# Side-chain swaps in a nanobody against an anti-sigma factor antagonist

The target was an anti-sigma factor antagonist from Spirochaetota.

Target sequence: MQIATYEKEGTLIINIIGEVDLYNAPKIKEVINDTIKKNFTKFIINMNEVTYIDSTGIGSLIFARQTILAAKGSLRLINIKDSVKKIFELTKLNNFFTIYNSESEAIASFSK

Starting nanobody, numbered sequentially along the chain: EVQLVESGGGLVQAGGSLRLSCVASGITLSRPLNAWYRQPPGNERDWVATIIDSITRYADSVKGRFTVSRDNAKNTLYLQMNSLEPEDTATYYCWDLDYIIWGQGTLVTVSS

Predicted structure:
Amino acid sequence: MQIATYEKEGTLIINIIGEVDLYNAPKIKEVINDTIKKNFTKFIINMNEVTYIDSTGIGSLIFARQTILAAKGSLRLINIKDSVKKIFELTKLNNFFTIYNSESEAIASFSK
Amino acid sequence: EVQLVESGGGLVQAGGSLRLSCVASGITLSRPLNAWYRQPPGNERDWVATIIDSITRYADSVKGRFTVSRDNAKNTLYLQMNSLEPEDTATYYCWDLDYIIWGQGTLVTVSS
Repeated sequence: MQIATYEKEGTLIINIIGEVDLYNAPKIKEVINDTIKKNFTKFIINMNEVTYIDSTGIGSLIFARQTILAAKGSLRLINIKDSVKKIFELTKLNNFFTIYNSESEAIASFSK
Repeated sequence: EVQLVESGGGLVQAGGSLRLSCVASGITLSRPLNAWYRQPPGNERDWVATIIDSITRYADSVKGRFTVSRDNAKNTLYLQMNSLEPEDTATYYCWDLDYIIWGQGTLVTVSS
């Protein structure tokens, strides 16, 4: 798993590439903790390159959501595809997270 | 061997209560996401409740009446069902995200 981050229009965009599981979920938590300390309040996690997610991976996304909300920030997920999308639908996570189909839609959601 | 075994079903009068259990072998229910589903006679399997780490979610039809919980030490998932109604009659299944497996089910029959 690789994580790449960049900033656009005051929003931190976190790109996750590969599998999100027991072995790599702690890295997601570290990125969230570090970026909260840098006073970011608008977050996008891009799932376009995520090929697999397990319950520990889901737990890291829940951690991100709750941690960002506690800091009075907002989180969006984007580009959930294929088998990962089916897992979100089956578990009803599609209504727990705020999800868009593109980065531009998610960025627009912050400016209302 | 990976198995989920539901128990605690039976015949109960409307307004009554039941506590369902799901015991796992070969897997760990202490991971962040487990769920309960039910299949009414002649119908599709419907989502009932999800426990996500420490967060619980419920279908609208059971909210306020059902409570999902997990005992990590016993590797057991629970569903406390109160104020049961005839519409709650179904085979109840537990579900694990990581193995994408179902148990055999336990039948709940609520008589009027």

All structures and binding outcomes below were predicted by computation, and none was measured in an assay.

## CDR1 and the target surface at S55

The first candidate carried P32→S in the binder's CDR1, where the proline had rested against target S55, T56 and G59. Predicted affinity rose sharply, and this candidate became the parent, the design on which further swaps were made and judged. The serine only grazed target S55, but the neighboring binder residue L33 gained a backbone hydrogen bond to S55, and binder I52 also came into contact with it. Binder R31 lost its salt bridge to target D54, while binder I52 and L97 lost touch with target L93 and S55, respectively. Removing the rigid proline ring probably let the loop settle into a hydrogen-bonding position that outweighed these losses.

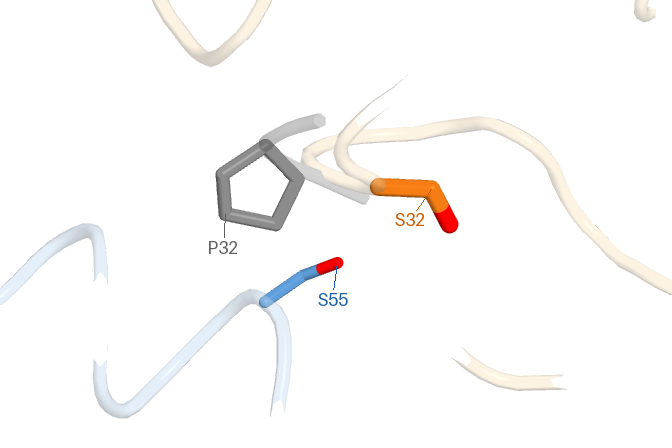
P32→S is shown with the old binder laid onto the new pose, the old side chain in gray, the new one in orange and target S55 in blue. Each close-up shows one of several predicted models, with close polar atoms joined by dashes; a bond that most other predictions lack is treated as absent in the text.

## CDR2 and CDR1 along the helix bearing target I62

The swap I52→L altered a CDR2 isoleucine that lay against target S55, I58 and I62. The calculation disfavored it, and the parent was retained. Leucine still met S55 and I58 but no longer reached I62. Since the two side chains are alike in size and hydrophobicity, shape was the likely cause: isoleucine branches at the β-carbon, and leucine one carbon farther out.

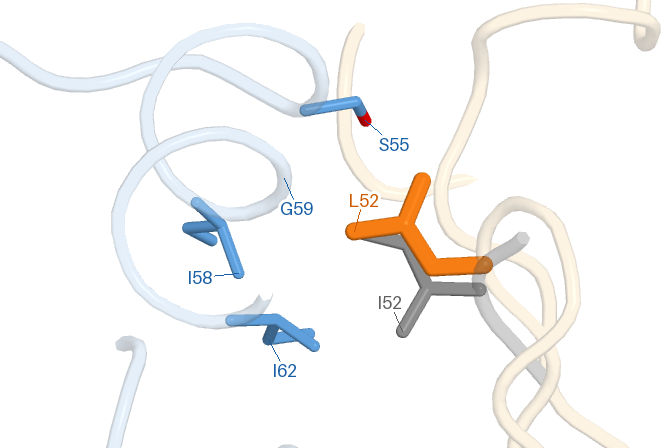
I52→L is shown with target S55, I58, G59 and I62.

T56→I replaced a CDR2 threonine that had no persistent contact with the target. Predicted affinity rose, and the swap joined S32 in the parent. The isoleucine made no lasting contact either, although binder T50 now touched target T91 and binder I52 drew away from target I58. An indirect effect on loop conformation is possible, but the contacts did not clearly explain the gain.

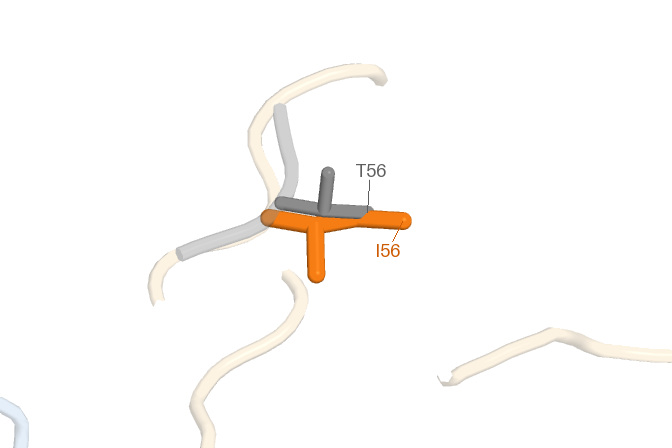
T56→I is shown with no target residue near enough to draw.

I52→L was then tried in the new parent, where the isoleucine contacted target S55 and I62. Predicted affinity fell, so I52 stayed. The leucine lay against target S55 and I58, and binder T50 parted from target T91. Contact with I62 had now been lost in both backgrounds, supporting the inference that leucine fitted this stretch of helix poorly.

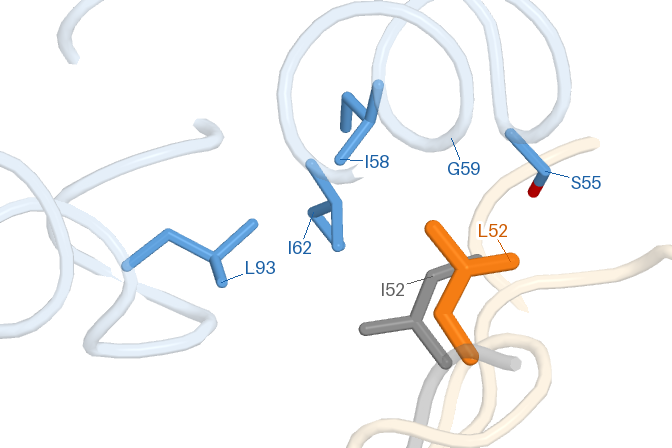
I52→L is shown with target S55, I58, G59, I62 and L93.

In CDR1, R31→K exchanged one positive side chain for another at a position that only brushed target S55. The calculation was essentially indifferent, and the swap was not kept. Lysine made the same glancing contact. With the salt bridge to target D54 already gone, the arginine probably had little to contribute. The contact between binder T50 and target T91 also disappeared here, suggesting that its loss alone need not be costly.

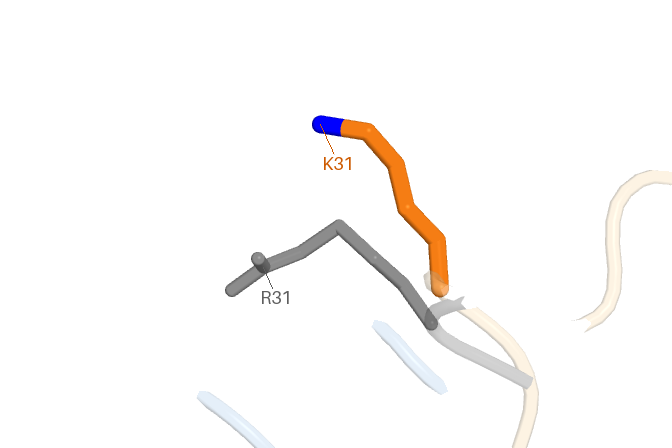
R31→K is shown with no target residue within drawing range.

The next candidate, I55→Y, changed a CDR2 isoleucine that leaned on the hydrophobic target residues I62 and F96. It was disfavored by the calculation and set aside. Tyrosine kept I62 but exchanged F96 for target Q66. Elsewhere, binder I52 regained target I58, and binder T50 lost target T91. The long ring with its polar tip may have suited the I62 and F96 surface less well than a compact aliphatic group.

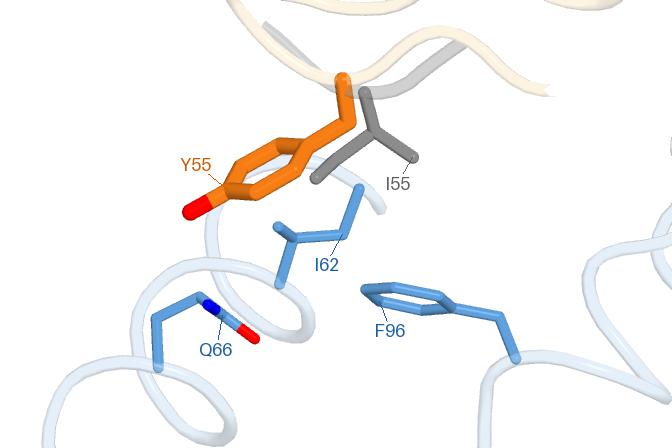
I55→Y is shown with target I62, Q66 and F96.

I52→G removed the binder side chain that spanned target S55 and I62. Predicted affinity fell steeply, and the parent stood. Glycine held no consistent contact with the target. Binder L97 shifted from target D54 to S55, and binder T50 left target T91. Deleting the side chain probably opened a gap against the helix, and it may also have made CDR2 more flexible.

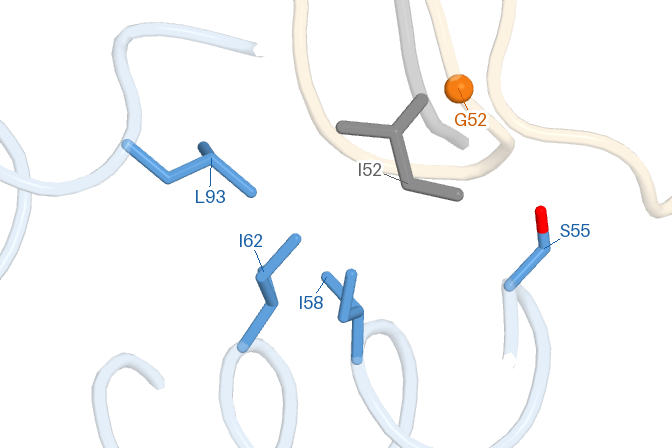
I52→G is shown with target S55, I58, I62 and L93.

## CDR2 across target T91, F96 and I62

T50→Y placed an aromatic ring where a CDR2 threonine had touched target T91 and hydrogen-bonded to its backbone. The calculation strongly disfavored this candidate, and T50 was retained. No reliable bound arrangement emerged, so contacts could not be assigned to the tyrosine. A plausible reading is that a position so close to the target backbone had no room for the ring.

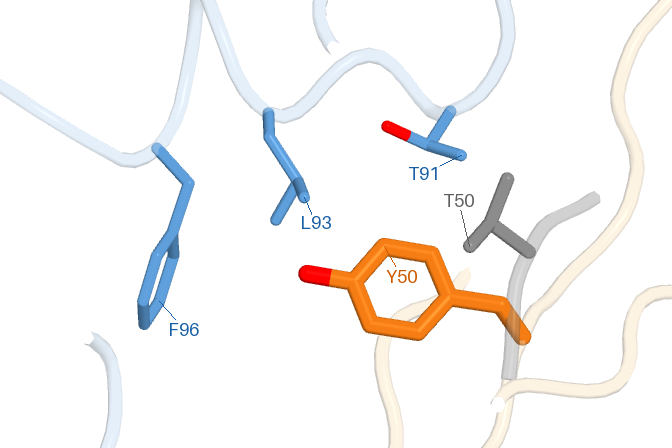
T50→Y is shown with target T91, L93 and F96.

With I52→T, a smaller and more polar residue replaced the isoleucine adjoining target S55 and I62. Predicted affinity was about unchanged, and the parent kept isoleucine. Threonine held I62 while giving up S55, and binder T50 no longer rested on target T91. Like isoleucine, and unlike leucine or glycine, threonine is β-branched. Together, the variants suggested that this shape and the contact with I62 mattered more than hydrophobicity alone.

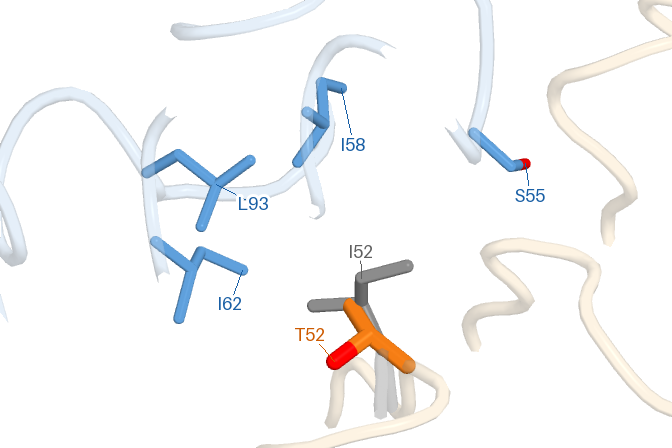
I52→T is shown with target S55, I58, I62 and L93.

The swap R57→L removed a charge from CDR2, where the parent's arginine lay against target F96. It was favored by the calculation and carried forward with S32 and I56. Leucine preserved the F96 contact and added one with target L93. Both are nonpolar helix residues, so a compact hydrocarbon side chain probably covered them better than arginine, whose charge is costly to shield from water.

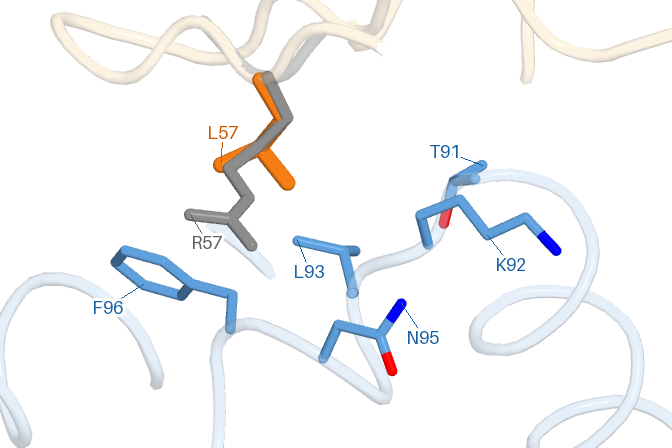
R57→L is shown with target T91, K92, L93, N95 and F96.

At the same position, L57→Y replaced the leucine that now covered target L93 and F96. A large fall in predicted affinity followed, and leucine remained. Tyrosine left both residues, instead hydrogen-bonding to the backbone of target T91 and lying along K92. Binder T50 lost its packing with T91, as did binder I55 with target I62. The new hydrogen bond apparently could not repay the lost hydrophobic contact, including that with F96, which both arginine and leucine had maintained.

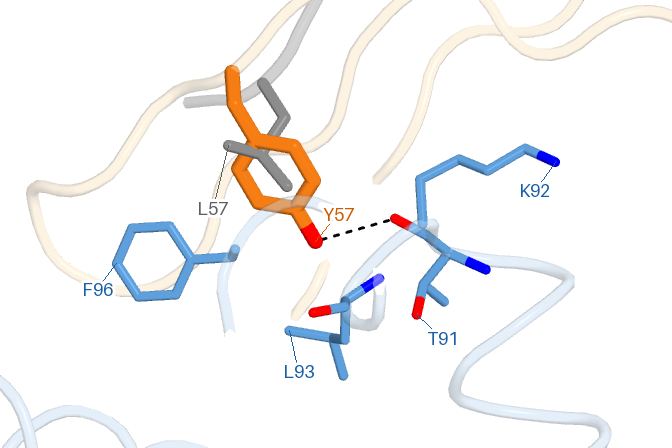
L57→Y is shown with target T91, K92, L93 and F96.

I55→F introduced a ring without a hydroxyl at the binder position touching target I62 and F96. Predicted affinity fell, and the swap was dropped. Phenylalanine kept both partners, but binder I52 moved from target I62 to I58. Binder T50 and L97 also lost contact with target T91 and D54, respectively. Because tyrosine and phenylalanine were both disfavored, aromatic bulk was a likelier problem than the hydroxyl.

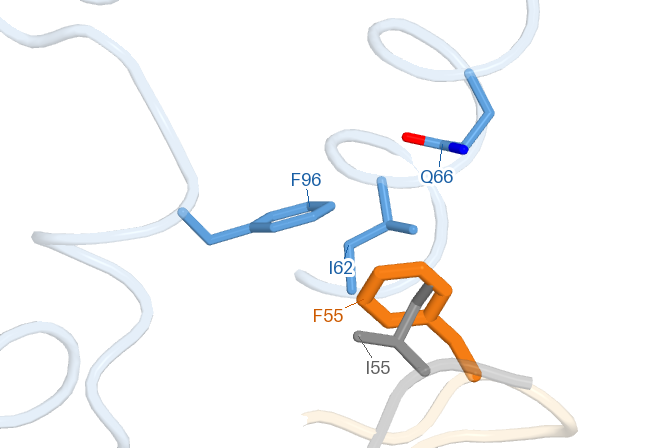
I55→F is shown with target I62, Q66 and F96.

## CDR1 and CDR3 between target S55 and T91

R31→G deleted the CDR1 side chain at a position that merely skimmed target S55. The prediction hardly moved, and the parent was unchanged. Glycine was equally peripheral, and no other contacts shifted. The similar results for arginine, lysine and glycine implied that neither charge nor length mattered much here once S32 was present.

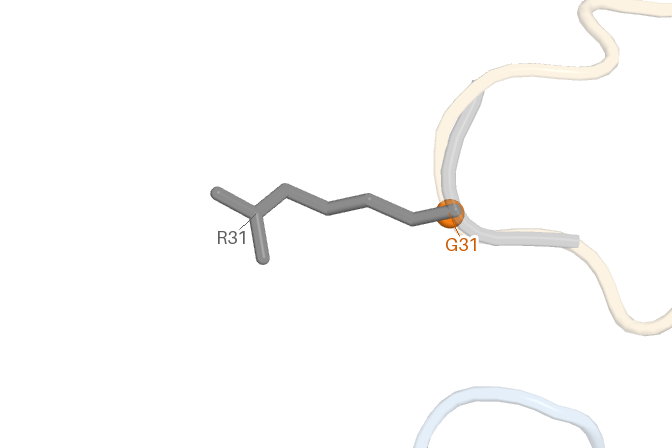
R31→G is shown with no target residue close enough to include.

S32→T added a methyl group to the binder serine, which had only marginal contact with target S55. The calculation neither favored nor disfavored it, so serine stayed. Threonine touched S55 just as lightly. This tolerance fitted the idea that the earlier gain came from removing proline rather than from an interaction unique to serine.

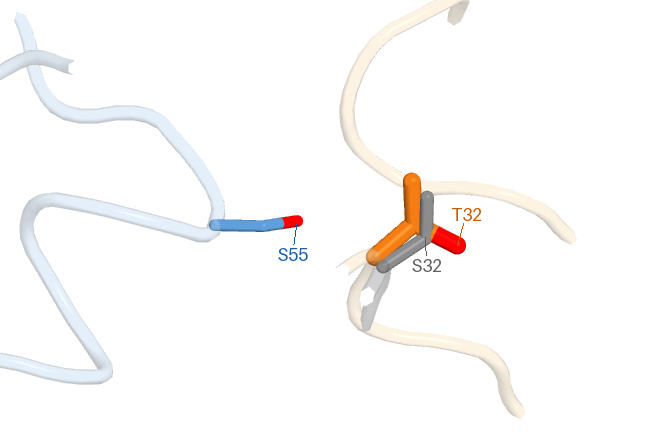
S32→T is shown with target S55.

L33→Y enlarged the CDR1 residue that sat against target T91 and formed a backbone hydrogen bond to target S55. Predicted affinity dropped sharply, and the candidate was discarded. The calculation could not place this binder on the target with confidence. Although tyrosine offers the same backbone groups, its ring may have crowded the surface near T91 and kept the loop from approaching.

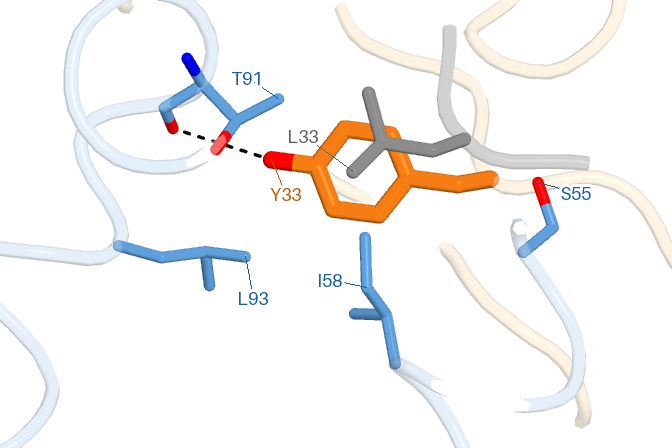
L33→Y is shown with target S55, I58, T91 and L93.

In CDR3, W95→V substituted a small branched side chain for the tryptophan lying across target L90 and T91. This candidate was heavily disfavored by the calculation, and W95 was kept. Its modelled complex was too uncertain to yield contacts. Valine probably could not replace the broad surface of the indole ring, though a role for tryptophan in supporting the binder's own structure is also possible.

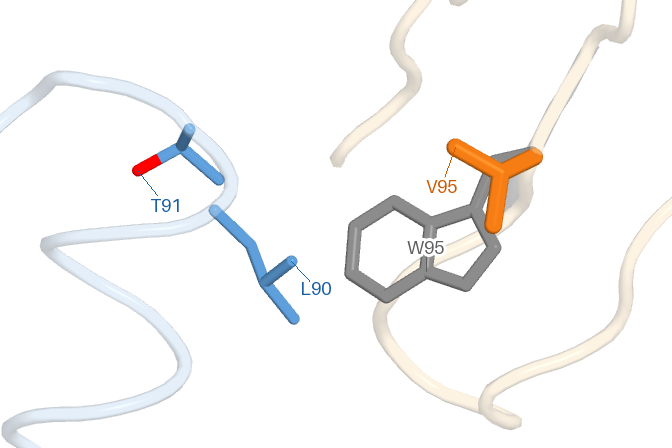
W95→V is shown with target L90 and T91.

## The whole interface

The best design carried P32→S/T56→I/R57→L. Its predicted affinity was far higher than that of the starting nanobody, and its interface was modelled with confidence.

Final sequence: EVQLVESGGGLVQAGGSLRLSCVASGITLSRSLNAWYRQPPGNERDWVATIIDSIILYADSVKGRFTVSRDNAKNTLYLQMNSLEPEDTATYYCWDLDYIIWGQGTLVTVSS

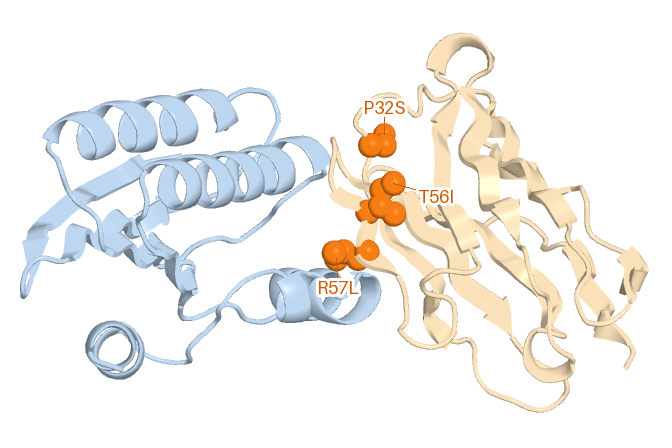
The whole final complex is shown with the target in pale blue, the binder in pale orange and the side chains changed by P32→S/T56→I/R57→L as orange spheres.

Against target I62, L93 and F96, the predictions favored compact CDR2 side chains: a β-branched residue at binder position 52, isoleucine at 55 and leucine at 57. Isoleucine was also preferred to threonine at 56, for no reason evident from direct contact. Around target L90 and T91, they favored keeping the binder's aliphatic L33, small hydrogen-bonding T50 and broad W95.

Near target S55, the calculation preferred serine or threonine to proline at binder position 32, probably because this allowed the L33 backbone hydrogen bond, while position 31 tolerated both swaps tried. Other binder residues made contacts but were never varied, so their preferences remain unknown: framework Y37 and W47 met target L90 and K92, respectively, L97 met D54 and I87, and D98 hydrogen-bonded to S55 while lying near the like charge of D54.

The changes to avoid, according to the predictions, were tyrosine at binder positions 33, 50 and 57, either tested aromatic at 55, leucine or glycine at 52, and shrinking W95 to valine.